# Shaping a minibinder for a PTS EIIA domain

A methionine on one of the target's helices offers its flexible, greasy side chain to two helices of a 91-residue minibinder. The target is a PTS EIIA type-2 domain-containing protein from Lactobacillaceae.

Target sequence: MLNRNYIFTDISVSKSEKNLALDKIAELLAGPMNLSKDELLDGLLKREKEGTTGFTDGLAIPHATLQSLADPKVGVVTFDTPIEWDSLDGKGVRTAFVLLTPDNSKNNIHLKMLSQLSRNLMKEDFVKQIQDNLSNGDNLFKIVSSVVNNE

Starting binder: SEEEYEILKQQLKSFIEYLQAFSKDFIKQYKKARSKKDLNRLKYALEFFKREVFGFLKKIKPFVGEDLKKDYEKYKRLAEKEIKRLEKLVN

That methionine is the target's M122. Every structure and binding outcome here is predicted rather than measured. Each design is made from and compared with the template, the best binder so far.

## Around the target's M122 and R119

In which direction, if any, do the binder mutations Q29E and Y44N move binding?

Prediction: No clear change. Binder N44 keeps the tyrosine's contacts with target T56 and L88, trading D89 for F55, while binder E29 settles against M122, which the glutamine only grazes. The starting binder remains the template.

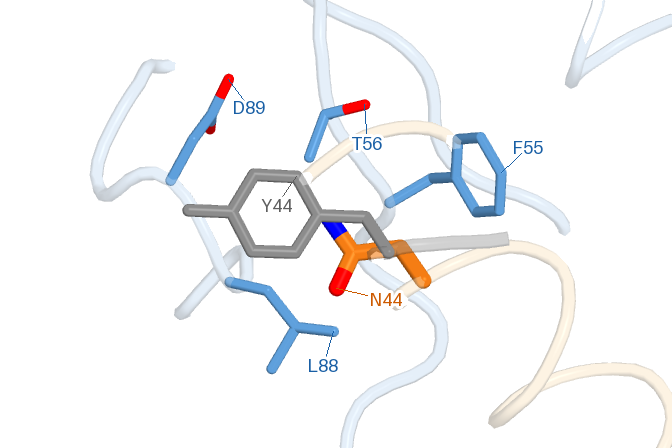
Y44N, with the old side chain in gray, the new in orange, and target F55, T56, L88 and D89 in blue. Dashes in these pictures mark polar contacts in a single prediction; some don't hold up in repeat predictions, and the text doesn't count them.

Would a design with F22R and E47N lose grip on the target?

Prediction: Yes, its grip would loosen greatly. Binder F22 lies across target S118, R119 and M122. Arginine instead hydrogen-bonds to target S115 and S118 but brings its positive charge near R119, so repulsion and lost packing probably outweigh the new bonds. Binder position 47 only brushes target L88 either way.

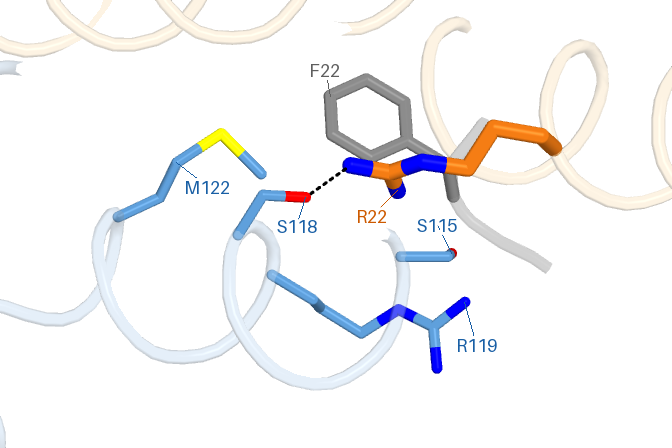
F22R beside target S115, S118, R119 and M122.

Weaker or stronger: the binder with F22N and F49H?

Prediction: Much weaker. Binder N22 exchanges the ring's broad contact for a hydrogen bond to target S115, and H49 loses the phenylalanine's contact with that serine. Polar groups again seem a poor substitute for nonpolar rings, though either mutation could be responsible.

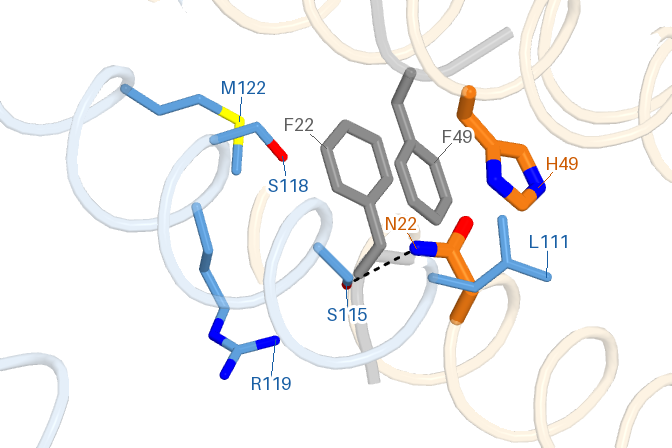
F22N and F49H with target L111, S115, S118, R119 and M122.

Which way, if at all, does binding shift with F26I and R41I?

Prediction: Sharply downward. Both isoleucines still touch target M122, but binder position 41 loses target E124, and binder F22 slips off M122. Hydrophobicity alone appears insufficient here: reach, shape or arginine's charge may also matter.

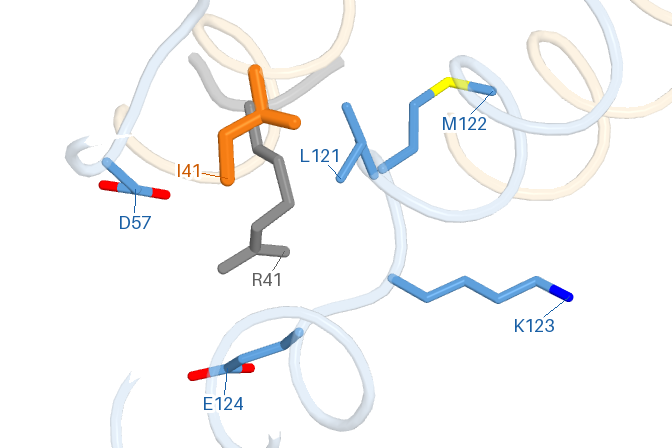
R41I near target D57, L121, M122, K123 and E124.

## Along the target's K106 to S118

Would F15Q with F49M cost the binder its grip?

Prediction: Yes, its grip would loosen. Binder Q15 still meets target L111, and M49 still meets target S115, so the contacts alone do not explain the decline.

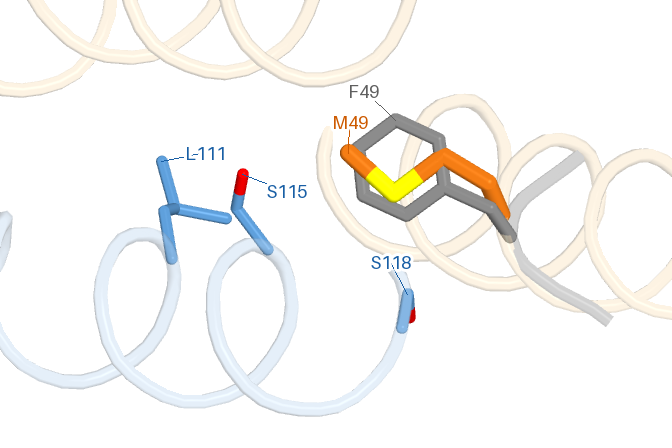
F49M with target L111, S115 and S118.

Is the binder with L42W and F49S weaker or stronger?

Prediction: Far weaker. Binder W42 touches M122 as the leucine does, but little S49 gives up target S115 and only skims S118, which binder F22 also loses. Serine may leave a hollow, or tryptophan may crowd its neighbors.

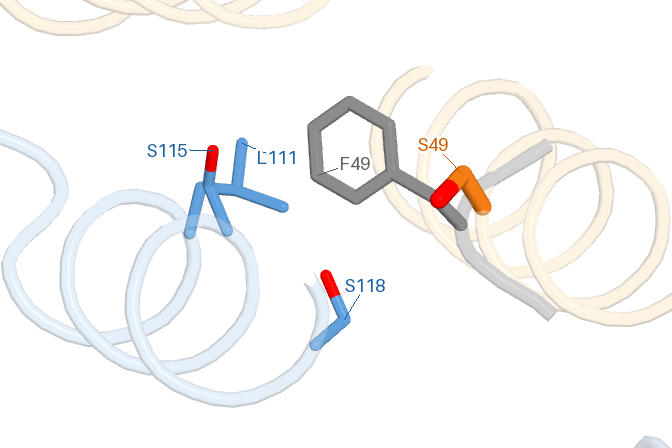
F49S with target L111, S115 and S118.

In which direction, if any, do Q10M and R51N take binding?

Prediction: No appreciable change. Binder position 10 lets go of target K106, and position 51 loses its faint touch on target T52 and L88. These contacts look dispensable, and the template stays as it is.

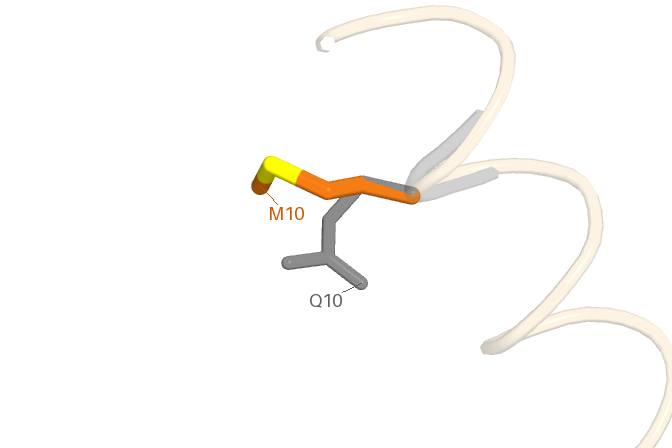
Q10M, with the old binder laid onto the new pose and no target residue near enough to draw.

## The target's F55 and N108 patches

If Q10Y and A45R were made, would the binder lose grip?

Prediction: Yes, its hold would slacken. Binder Y10 retains target K106. Binder A45 sits against target F55 and M122, whereas arginine leaves F55, hydrogen-bonds to S118 and the S115 backbone, and approaches the positive R119. Binder F22 loses target S118 and R119, suggesting crowding as well as repulsion.

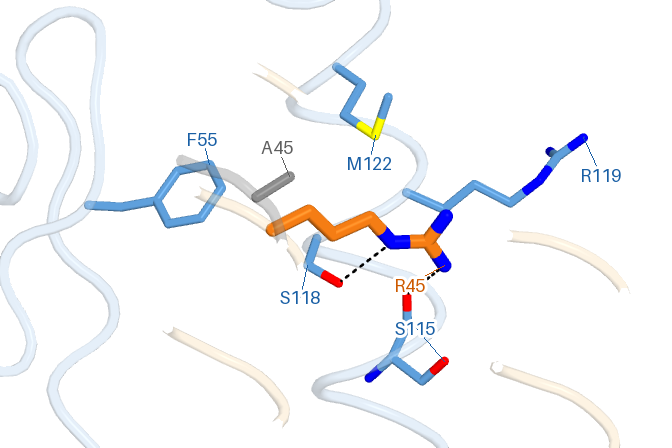
A45R among target F55, S115, S118, R119 and M122.

Weaker or stronger: the design with A45I and P62K?

Prediction: Stronger. Binder I45 meets target F55 and M122 just as alanine does, but plausibly fills the nonpolar space more fully. Binder R41 leaves target E124 and hydrogen-bonds to the backbone of L121 and M122. Binder position 62 has no lasting target contact before or after, although removing a proline could steady its helix. This design becomes the template.

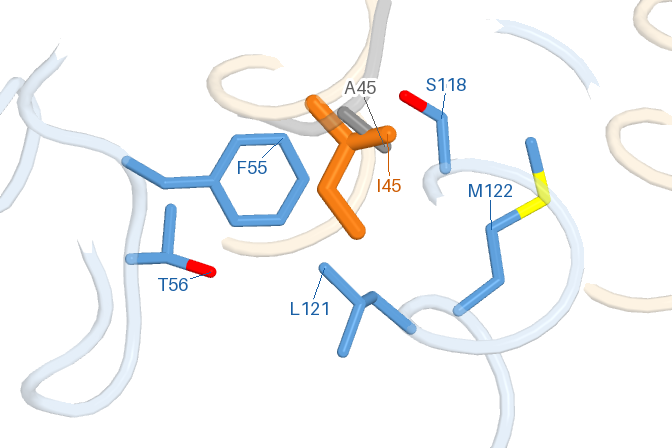
A45I among target F55, T56, S118, L121 and M122.

Which way, if at all, do Q11L and F15M move binding?

Prediction: Upward, so binding improves. In the template, Q11 only grazes target K106 and N108. Leucine rests against N108, with a backbone hydrogen bond as well, while binder M15 keeps the phenylalanine's contact with target L111. Elsewhere, binder R41 gains target D57 and F49 gains target L114, though L42 leaves M122. Either mutation may seat the helices better, and both are carried into the new template.

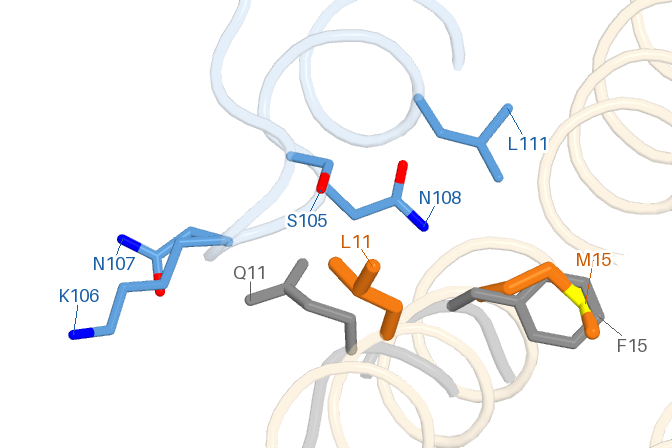
Q11L and F15M beside target S105, K106, N107, N108 and L111.

## The target's loops at T56 and L88

Would E6N with Y44N loosen the binder's grip?

Prediction: No, its grip stays about the same. Binder position 6 has no stable target contact in either form. Binder N44 keeps target T56 and L88 but drops D89, and Y18 loses its hydrogen bond to the target's N107 backbone. Neither mutation is kept.

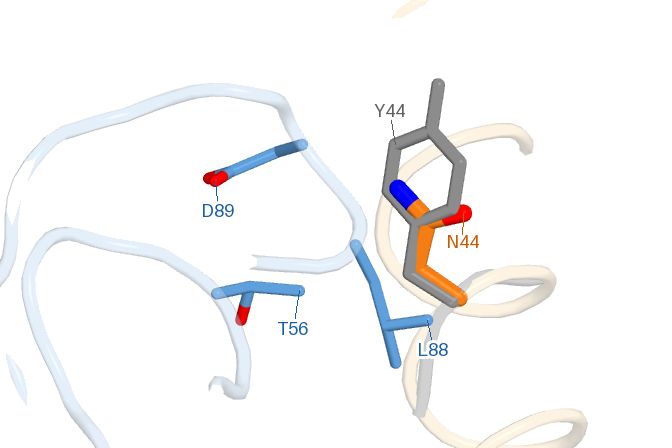
Y44N with target T56, L88 and D89.

Weaker or stronger: Q29E and Y44N on the current template?

Prediction: Neither. Binder position 29 touches M122 as glutamine or glutamate, and N44 again gives up target D89. The pair looks as neutral as it does on the starting binder, and the template stands.

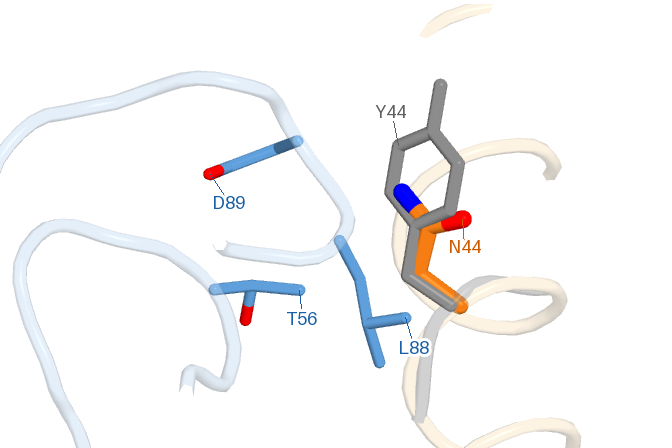
Y44N, from the design with Q29E, beside target T56, L88 and D89.

In which direction, if any, does binding go with Y44N and R51G?

Prediction: No real movement. Binder N44 holds target T56 and L88 without D89, and glycine removes the arginine's glancing contact with target T52 and L88. Neither large side chain seems essential, and the template is unchanged.

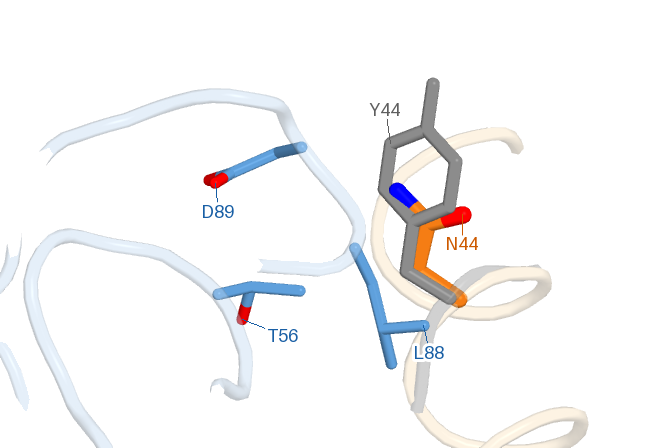
Y44N, from the design with R51G, beside target T56, L88 and D89.

## Across the site, from N107 to M122

Would a binder carrying Y18W and R41Y lose grip?

Prediction: Yes, severely. The design has no reliable bound arrangement, so its contacts cannot be read. In the template, Y18 lies against target N108, L111 and K112 and hydrogen-bonds to the N107 backbone. Binder R41 forms a salt bridge with target D57 and bonds to the L121 and M122 backbone. Tryptophan may be too bulky, and tyrosine cannot reproduce arginine's charged network, but their effects cannot be separated.

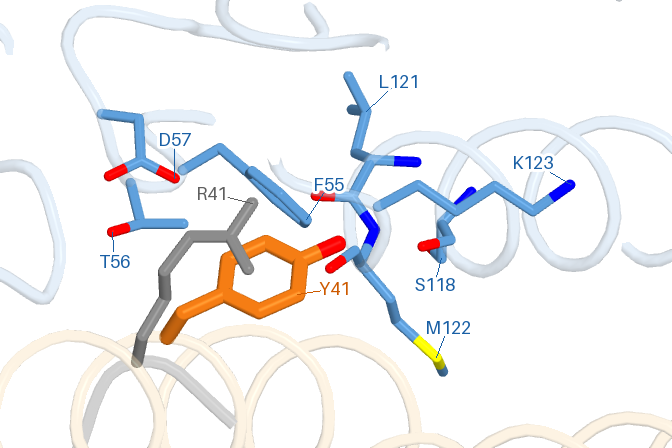
R41Y, with the variant laid onto the earlier design's pose, near target F55, D57, L121 and M122.

Weaker or stronger: the binder with L11Q and I45A?

Prediction: Weaker. Binder Q11 trades leucine's hold on target N108 for contact with K106 and a hydrogen bond to the S105 backbone. Binder A45 still meets target F55 and M122, but R41 loses target D57 and its bonds to the target backbone. Since M15 and K62 remain, L11, I45 or both appear to contribute to the template's advantage.

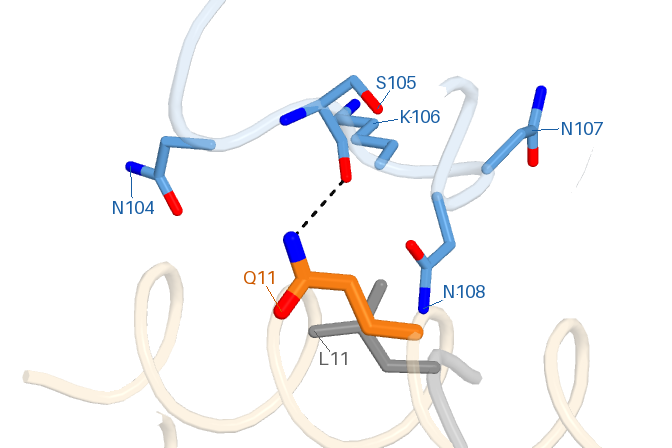
L11Q beside target N104, S105, K106, N107 and N108.

## The whole interface

The best design carries Q11L, F15M, A45I and P62K. It has a confidently modelled interface and is predicted to bind far better than the starting binder.

Final binder: SEEEYEILKQLLKSMIEYLQAFSKDFIKQYKKARSKKDLNRLKYILEFFKREVFGFLKKIKKFVGEDLKKDYEKYKRLAEKEIKRLEKLVN

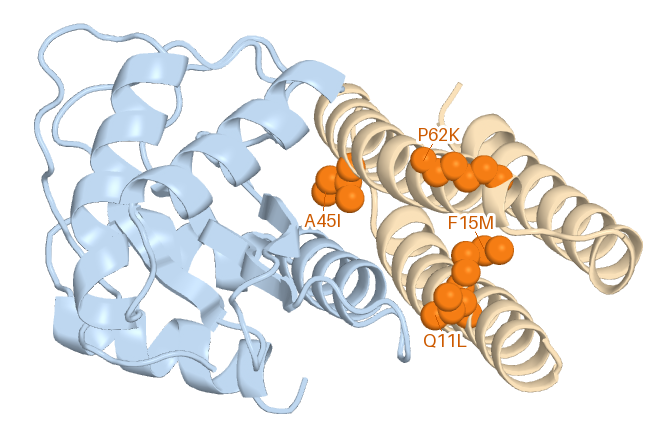
The final complex, with the target pale blue, the binder pale orange and side chains that differ from the start as orange spheres.

What does this target want from a binder? Because the mutations come in pairs, single-position preferences are inferences. The predictions favor nonpolar cover along the target's L111 to M122: phenylalanines at binder positions 22, 26 and 49, and isoleucine at 45 against target F55 and M122. Near target N108 and L111, they favor leucine at 11, methionine at 15 and tyrosine at 18. Arginine at 41 suits target D57 and the backbone around M122.

Binder F48 adds broad packing, and binder D25 and E52 form salt bridges with target R119 and R47, though none is tested by mutation. Binder positions 6, 10, 29, 44 and 51 tolerate at least some change. The predictions disfavor designs with arginine at 22 or 45 beside target R119, small or polar replacements at 22 and 49, or an uncharged substitute for R41.